Designing a minibinder for a cyanobacterial DjlA domain

A site that mixes hydrocarbon with charges of both signs poses a chemical problem. A binder has to cover the greasy parts while finding partners for the polar groups it takes away from water. Such a site lies on the helices and a connecting loop of this target, the co-chaperone DjlA N-terminal domain-containing protein from Synechococcaceae. All structures and binding effects here are computed rather than measured, and they may be mistaken.

The target sequence is: MNPTTQHRLILKIVAGSAWADGHLEPQELAYLRSLLRRYGLEHDAELRELIQEPIPMAQTERWMADYLAQATETERLQLLGAIGNLMMADNAVSPEEHDLLDDYYTLMAGIPPRPESAPHLVKGVGQFFRRLVKAVRGDIA

The starting binder, 93 residues long, is: SLEEETEELAEEIRDYLEDLGINHIVNVREKPDGRVSLLVILKDPDPEDEEEEESEAGMIINFFLDPSVTEEELEEALEKVKRLAEEFLAANQ

Computed backbone of the complex, before any changes:
């Protein structure tokens, strides 16, 4: 995947994940701003709008599906890292965080480079997304 | 045991990543189905110009090992981590 396309999709997915309950917490906003800086996209007007208004869950699911449909293995692992940062509090990984990351990895590993069934991909992404929201809020812990 | 073998692999990975200077977390967890999960997190370096000093995951690598794992498969897992770690360093240059 083109690096600029990859970074833009990661930003969209992470922002959508952070907005999943309709609110953007200060630490999630700080993380999103750090990603914008790291990717050299701080001044991109479209991406700056991601932090202004809630993102519909269905939109985030479409971005995740789009990313996973074209991502290499390495690019999938990089997305996993970016999403993991929304729920990891420090230099430790709880048993619940480890299990959630394993489940997401298993979902991604089951997706071929060109998915044969879009409904299954969208459903699996949606199920993972609901679990991610619970983990970010500490409901699973 | 599988858990002990996986912890030995985890320690080899930690040593390798320390030698490369990559910040990391390596965690081992038994799964209910009898497999052992090995989680390897490669962290981005701290930004020089940033006030935030949080170390963030740049890449997360998962392995699932079952009781039938061979020495060859353990060596392949280690080699995969080494290749991904080198790609990770190259991308951060």
């Amino acid at each position: 995947m083109n690096p600029t396309t990859q970074h833009r999709l990661i930003l969209k997915i992470v922002a959508g994940s952070a907005w999943a309950d309709g609110h953007l917490e200060p630490q999630e906003l700080a993380y999103l701003r750090s990603l914008l800086r790291r990717y050299g996209l701080e001044h991109d007007a479209e991406l700056r709008e991601l932090i202004q208004e809630p993102i519909p869950m269905a939109q985030t699911e479409r971005w995740m599906a789009d990313y996973l449909a074209q991502a290499t293995e390495t690019e999938r692992l990089q997305l996993l890292g970016a999403i993991g940062n929304l729920m990891m509090a420090d230099n430790a990984v709880s048993p619940e965080e480890h299990d959630l990351l394993d489940d997401y990895y298993t979902l991604m590993a089951g997706i071929p480079p060109r998915p044969e069934s879009a409904p299954h991909l969208v459903k699996g992404v949606g199920q993972f997304f609901r679990r991610l929201v619970k983990a970010v809020r500490g409901d699973i812990a | 045991s599988l858990e002990e073998e996986t912890e030995e692999l985890a320690e080899e990975i930690r040593d390798y990543l320390e030698d490369l200077g990559i910040n990391h977390i390596v965690n081992v967890r038994e799964k209910p189905d009898g497999r052992v999960s090995l989680l390897v997190i490669l962290k981005d370096p701290d930004p020089e110009d940033e006030e935030e000093e949080e170390s963030e995951a740049g890449m997360i690598i998962n392995f699932f090992l079952d009781p039938s794992v061979t020495e060859e498969e353990l060596e392949e897992a280690l080699e995969k981590v080494k290749r991904l770690a080198e790609e990770f360093l190259a991308a951060n240059q």

Each mutant carries one mutation in the binder and is compared with the incumbent, the best design so far. A mutation is carried forward only when its mutant becomes the new incumbent.

Problem. K31Y replaces a lysine in the binder's first strand with tyrosine. How does it compare with the starting design?

Solution. It ranks worse. Binder K31 forms salt bridges with target D99 and D102. Tyrosine hydrogen-bonds to both and rests against D99, but a neutral hydroxyl probably cannot replace a positive charge beside these carboxylates.

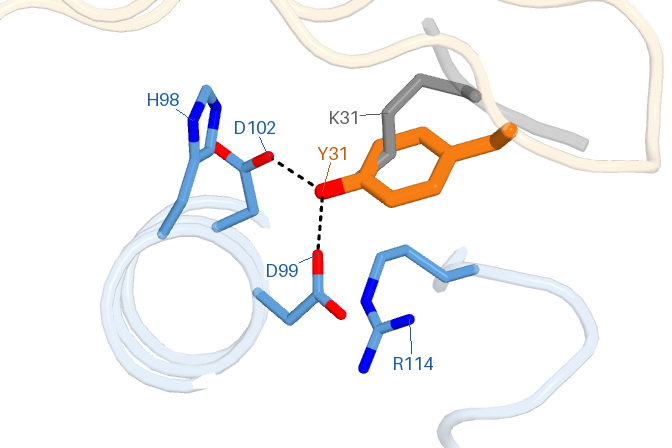
K31Y near target H98, D99, D102 and R114, with the old side chain gray, the new one orange and target residues blue. The close-ups each come from a single predicted structure, whose polar contacts are dashed; the text goes by what most predictions agree on, which may be fewer bonds.

Problem. What does S37Q, a longer polar residue in the second strand, do?

Solution. Computed binding goes down sharply. The serine lies against target H98 and hydrogen-bonds to it and to D102. Glutamine keeps the H98 contacts but loses the D102 bond, and binder N27 lets go of H98. New contacts elsewhere, including a salt bridge from binder R35 to D102, do not compensate. The larger side chain may disturb a close fit.

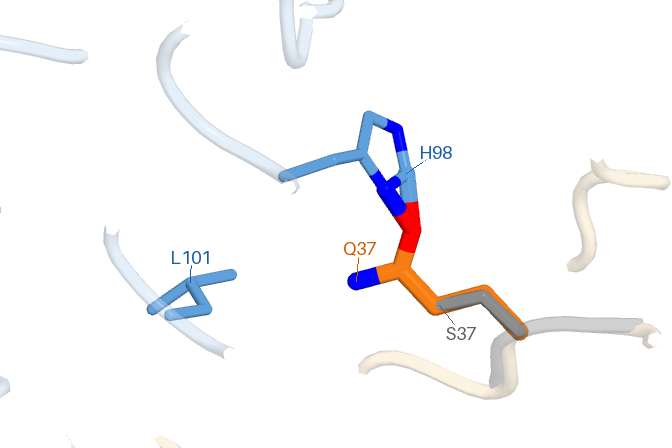
S37Q near target H98 and L101, with the old binder laid onto the new pose.

Problem. L39Q puts an amide in place of a leucine on that strand. How does the mutant fare?

Solution. It comes out behind in the prediction. Leucine touches target V93 and H98. Glutamine trades V93 for L101 and hydrogen-bonds to D102 and the H98 backbone, while binder N27 again loses H98. The new bonds may not repay the cost of taking an amide out of water in a partly nonpolar spot.

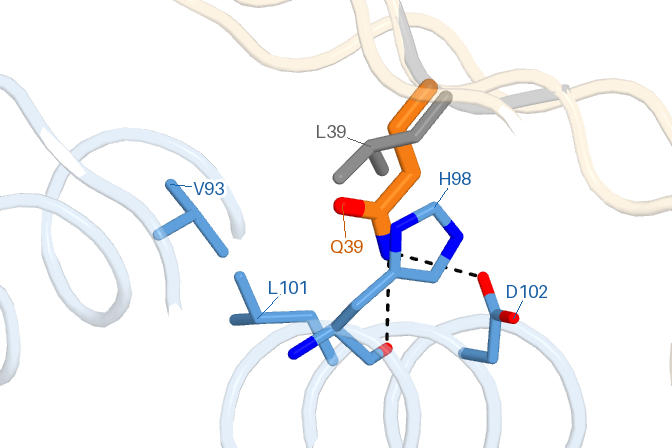
L39Q beside target V93, H98, L101 and D102.

Problem. E56I exchanges a loop glutamate for isoleucine. Which way does the ranking move?

Solution. The mutant ranks better and becomes the incumbent. Glutamate lies against target Y31 and N85, with a hydrogen bond to S34 and a salt bridge to R38. Isoleucine gives up those polar links but nestles against Y31, R38 and N85. The aromatic ring and the hydrocarbon stem of the arginine plausibly suit a nonpolar partner. The loop also gains backbone hydrogen bonds from binder D44 and P45 to target R38, and a salt bridge from binder D46 to target R37, which may contribute.

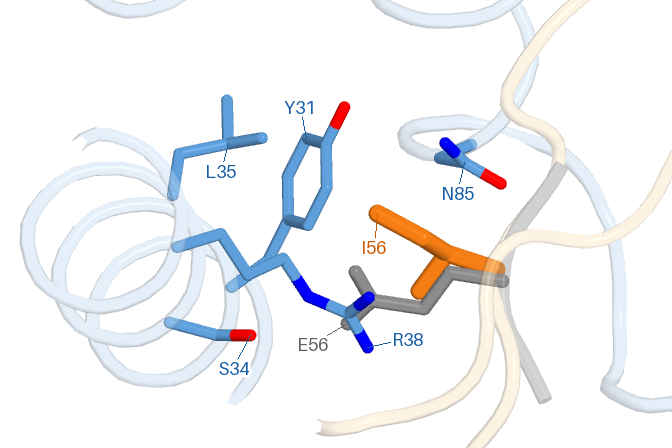
E56I among target Y31, S34, L35, R38 and N85.

Problem. With I56 in place, what is the effect of M59E in the third strand?

Solution. The mutant falls far behind in the prediction. Methionine leans on target L77 and Q78, whereas glutamate finds no lasting partner. The loop's recent links to target R37 and R38 also disappear. A carboxylate is likely a poor substitute for a flexible, greasy side chain next to a leucine.

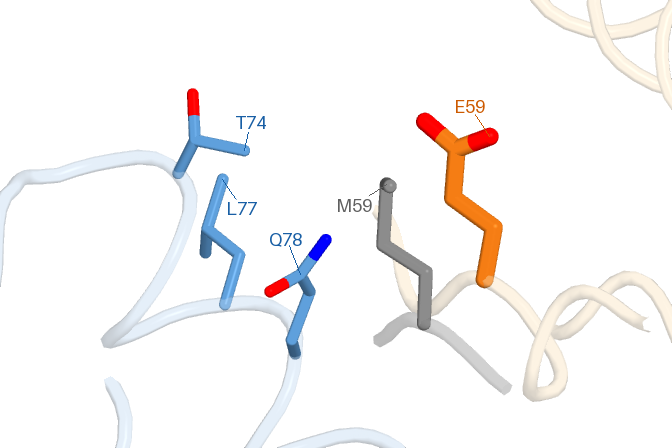
M59E near target T74, L77 and Q78.

Problem. How does K31F, a phenylalanine in the first strand, rank?

Solution. It ranks far worse. The lysine's salt bridges to target D99 and D102 are gone, and the ring only grazes D102. With neither a charge nor a hydrogen-bond donor, phenylalanine has little to offer the aspartates, which probably explains the drop.

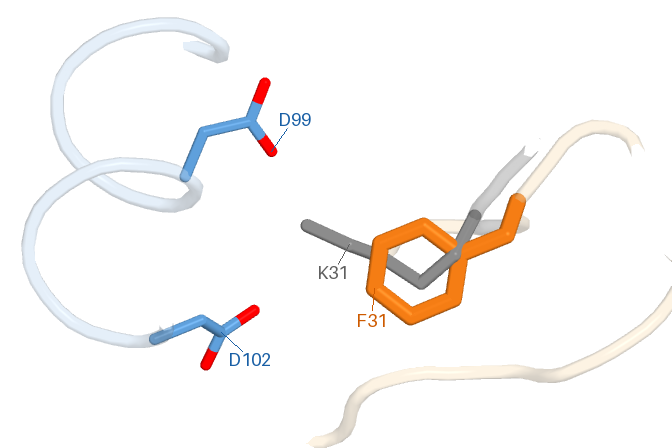
K31F beside target D99 and D102.

Problem. P47E swaps a loop proline for glutamate. What happens?

Solution. Computed binding goes down. Neither residue holds a steady contact with the target, so the effect is presumably indirect. Binder D44 and D46 lose their links to target R38 and R37, though binder I56 gains L35. Proline restricts the backbone and may help shape this loop.

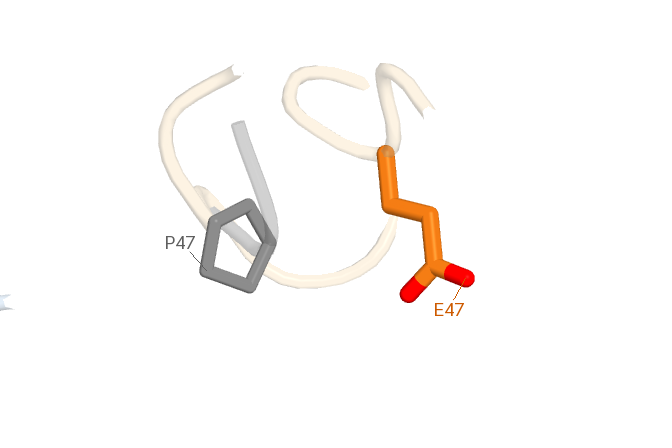
P47E with the old binder laid onto the new pose and no target residue close enough to be drawn.

Problem. What follows from K80Y in the binder's second helix?

Solution. The mutant ranks worse. Lysine makes a salt bridge with target E73. With tyrosine the binder adopts a different pose, and the ring lies against target K134. The lost charge pair may have helped position the helix, but the change of pose makes a single cause hard to assign.

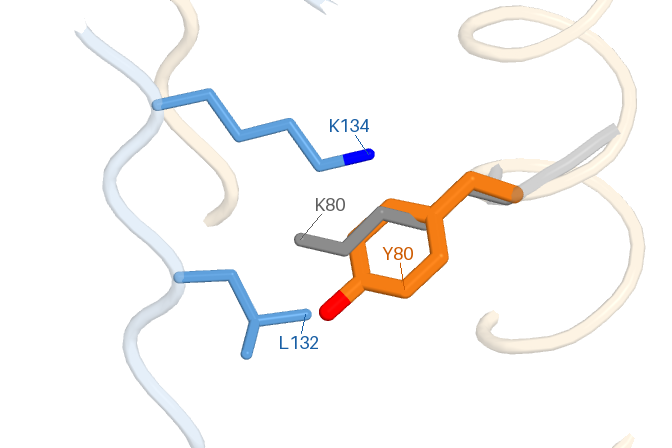
K80Y near target L132 and K134, with the old binder laid onto the new pose.

Problem. G58N adds a side chain to a glycine in the third strand. How does the prediction respond?

Solution. The ranking is about the same, and the incumbent stays. Glycine just brushes target Q78, and asparagine is only in glancing contact with L77, Q78 and G81. Binder E53 gains a salt bridge to target R37 while the links from binder D44, P45 and D46 vanish, suggesting that the loop's polar contacts can be exchanged at little cost.

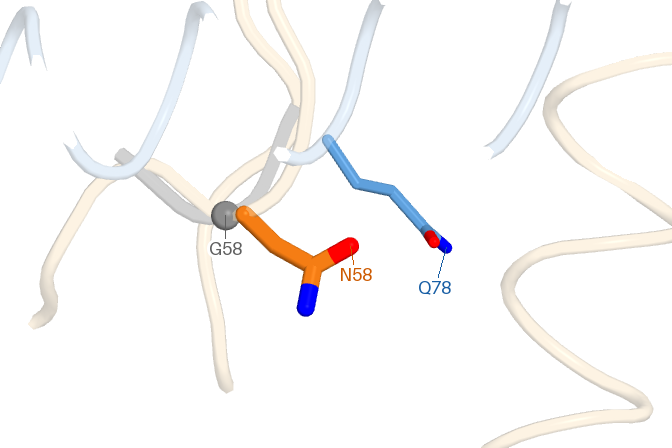
G58N beside target Q78.

Problem. L84F enlarges a nonpolar residue in the second helix. What is the result?

Solution. Computed binding is essentially unchanged, so the mutation is not kept. Leucine touches target T74, and phenylalanine spreads across E73, T74 and L77. The position seems to have room for a ring, but the wider contact brings no clear predicted benefit.

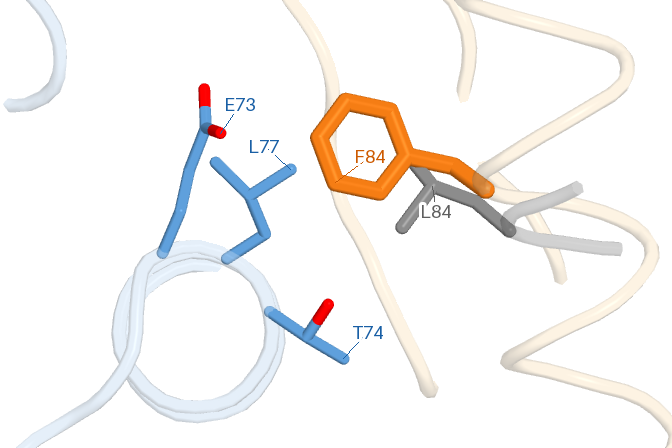
L84F against target E73, T74 and L77.

Problem. I25E replaces an isoleucine in the first strand with glutamate. Where does this mutant land?

Solution. It comes out ahead in the prediction and is the new incumbent, carrying both E56I and I25E. Isoleucine rests on the target loop at N91, A92 and V93. Glutamate keeps A92 and V93 and adds a hydrogen bond to the V93 backbone. Loops often leave backbone NH groups free, and a carboxylate is a good acceptor for them. Binder R29 also gains a hydrogen bond to the backbone of target P95, and binder R83 a salt bridge to target E73, so the benefit may be spread out.

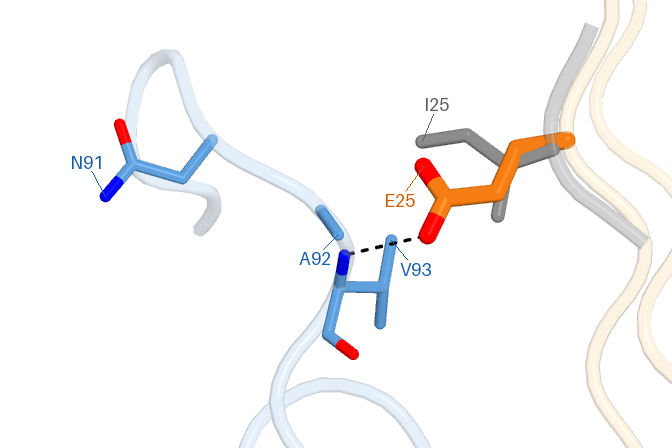
I25E beside target N91, A92 and V93.

Problem. How does G58P, a proline in the third strand, compare with this incumbent?

Solution. It ranks far worse. Glycine skims target L77 and Q78, while proline presses on N85. Its binder neighbors lose contacts, I56 with target Y31 and A57 with target G81. Since asparagine is tolerated here, the likely trouble is proline's constrained backbone and not simply the presence of a side chain.

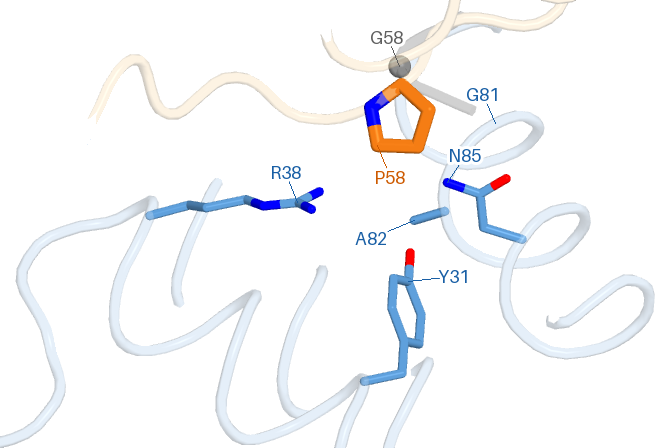
G58P with target Y31, R38, G81, A82 and N85.

Problem. N27S shortens a polar residue in the first strand. What does computed binding do?

Solution. It goes down. In the incumbent, asparagine only lightly touches target V93 and H98, and serine actually gains close contact and a hydrogen bond with H98. However, binder E25 loses its side-on contact with V93, and binder R29 loses its bond to the P95 backbone and its close fit against D99. These losses along the strand may outweigh the local gain.

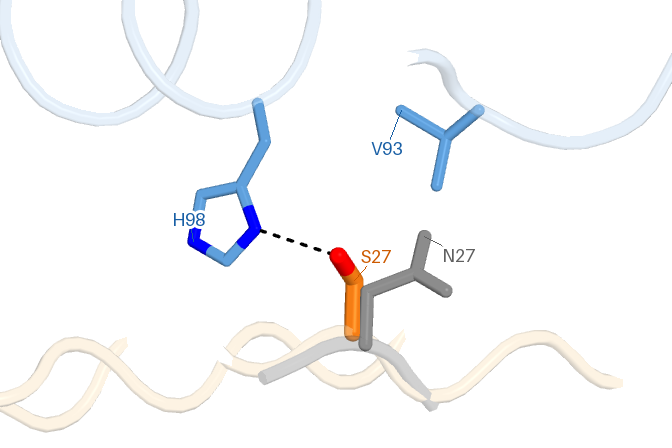
N27S near target V93 and H98.

Problem. K31E reverses a charge in the first strand. What is the outcome?

Solution. Computed binding drops steeply. Where lysine pairs with target D99 and D102, glutamate brings a negative charge close to both. Replacing attraction with repulsion is the probable cause.

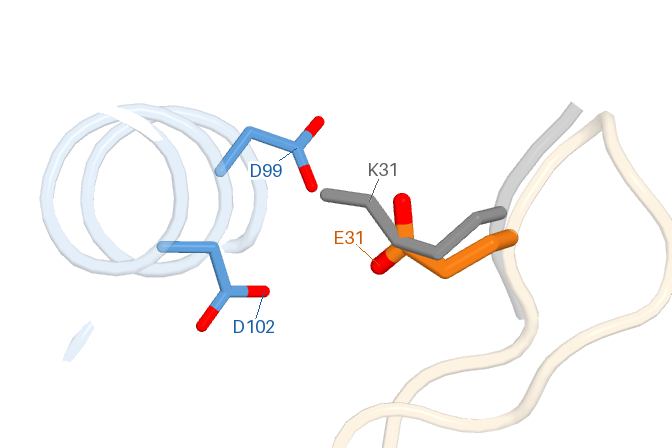
K31E beside target D99 and D102.

Problem. How does K31Y fare in a binder that now carries E25 and I56?

Solution. It ranks far worse than the incumbent. Tyrosine again turns the salt bridges with target D99 and D102 into hydrogen bonds, and binder R29 loses its bond to the target P95 backbone. Tyrosine, phenylalanine and glutamate all lack a positive charge and all rank below lysine, which points to charge as the feature that matters.

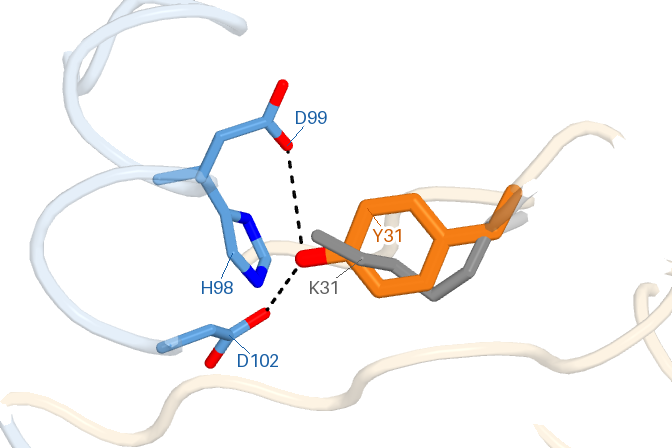
K31Y near target H98, D99 and D102.

Problem. A57T puts threonine in place of a loop alanine. How does the mutant rank?

Solution. It comes out far behind in the prediction. Both residues sit against target G81 and make a backbone hydrogen bond to N85. Binder I56 loses target Y31, while several strand residues gain contact with target V93. These changes do not readily explain so large a drop, though a branched side chain may crowd the close approach that G81 allows.

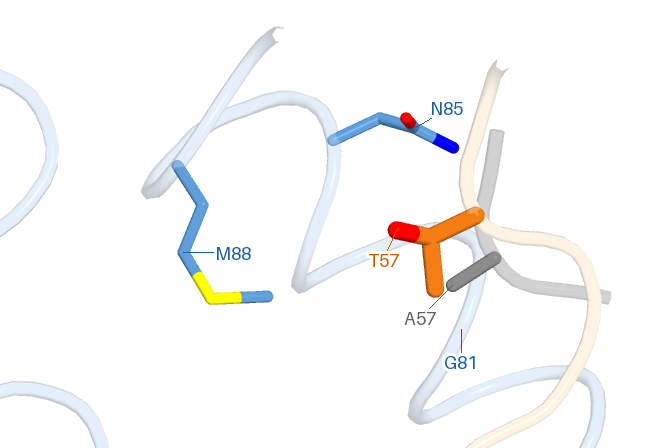
A57T near target G81, N85 and M88.

Problem. What happens when D49N neutralizes a loop aspartate?

Solution. The mutant ranks worse. Aspartate has only a marginal contact with target R37, and asparagine has no steady one. Binder R29 also loses its bond to the target P95 backbone. Weaker attraction to the arginine is possible, but the contacts offer little explanation.

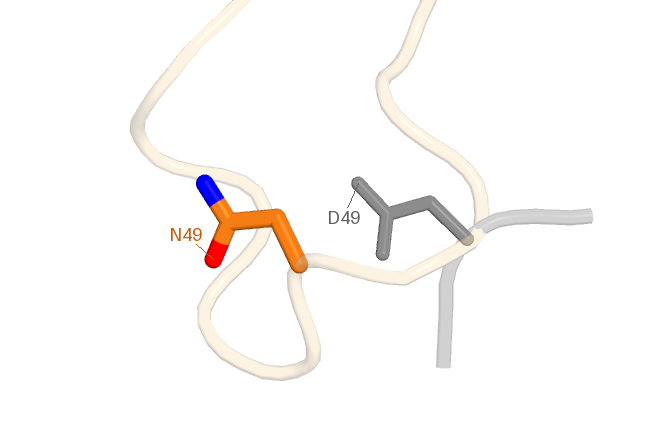
D49N with the old binder laid onto the new pose and no target residue near enough to be drawn.

Problem. N62V makes a third-strand residue nonpolar. What is the effect?

Solution. The mutant comes out roughly level in the prediction, and the incumbent remains. Asparagine hydrogen-bonds to target D102 and lies against Y105, and valine retains only the Y105 contact. That hydrogen bond seems dispensable, or is offset by valine's fit against the ring and its liking for strands.

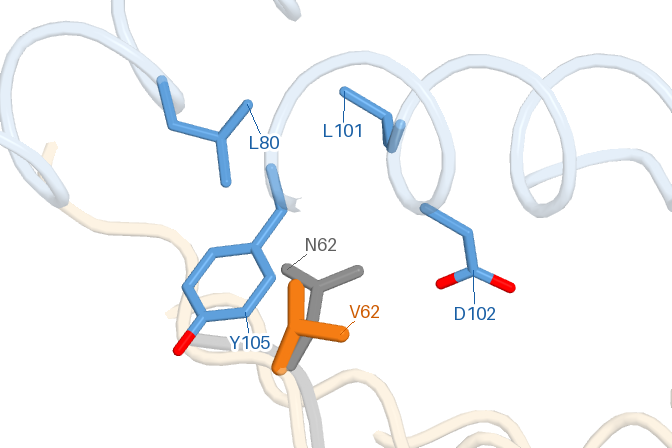
N62V among target L80, L101, D102 and Y105.

Problem. S37K introduces a positive charge into the second strand. How does it compare?

Solution. Computed binding goes down a long way. Serine hydrogen-bonds to target H98 and D102. Lysine keeps the H98 contacts, adds a bond to that residue's backbone and makes a salt bridge with D102, yet binder E25 loses its hold on target A92 and V93. Glutamine also ranks far worse here, so a long side chain probably upsets the seating of the sheet, however good its own contacts look.

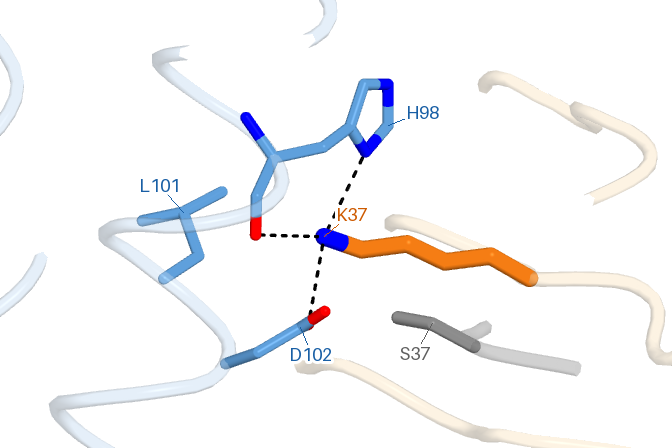
S37K beside target H98, L101 and D102.

The best design overall carries E56I and I25E. It ranks far better than the starting binder, and its interface is predicted with confidence.

Its sequence is: SLEEETEELAEEIRDYLEDLGINHEVNVREKPDGRVSLLVILKDPDPEDEEEEESIAGMIINFFLDPSVTEEELEEALEKVKRLAEEFLAANQ

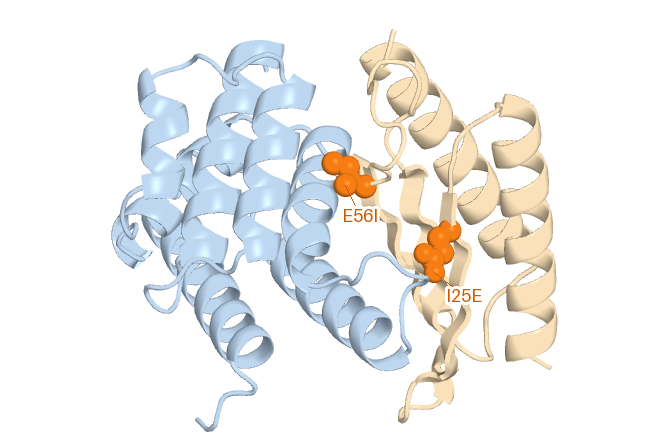
The whole final complex, with the target pale blue, the binder pale orange and the side chains that differ from the start as orange spheres.

For this target, the predictions favor a positive charge at binder position 31, facing target D99 and D102, and a small hydrogen-bonding residue at 37, next to target H98. They favor nonpolar side chains at 39, near target H98 and L101, at 56, against target Y31, R38 and N85, and at 59, beside target L77. Position 25 is best served, among the residues tried, by a glutamate that reaches the target V93 backbone. Alanine is preferred at 57, opposite target G81, and lysine at 80, opposite target E73. Binder R29, I60, F64, R83 and E87 also contact the target, but no mutant tests them, while positions 62 and 84 tolerate the nonpolar substitutions tried.

The predictions argue against neutral or acidic residues at binder position 31, long side chains at 37, branching at 57, proline at 58 and a carboxylate at 59. They also favor leaving binder N27, P47 and D49 alone despite their scant direct contact. Throughout, a new hydrogen bond or salt bridge appears to help only when the surrounding fit survives.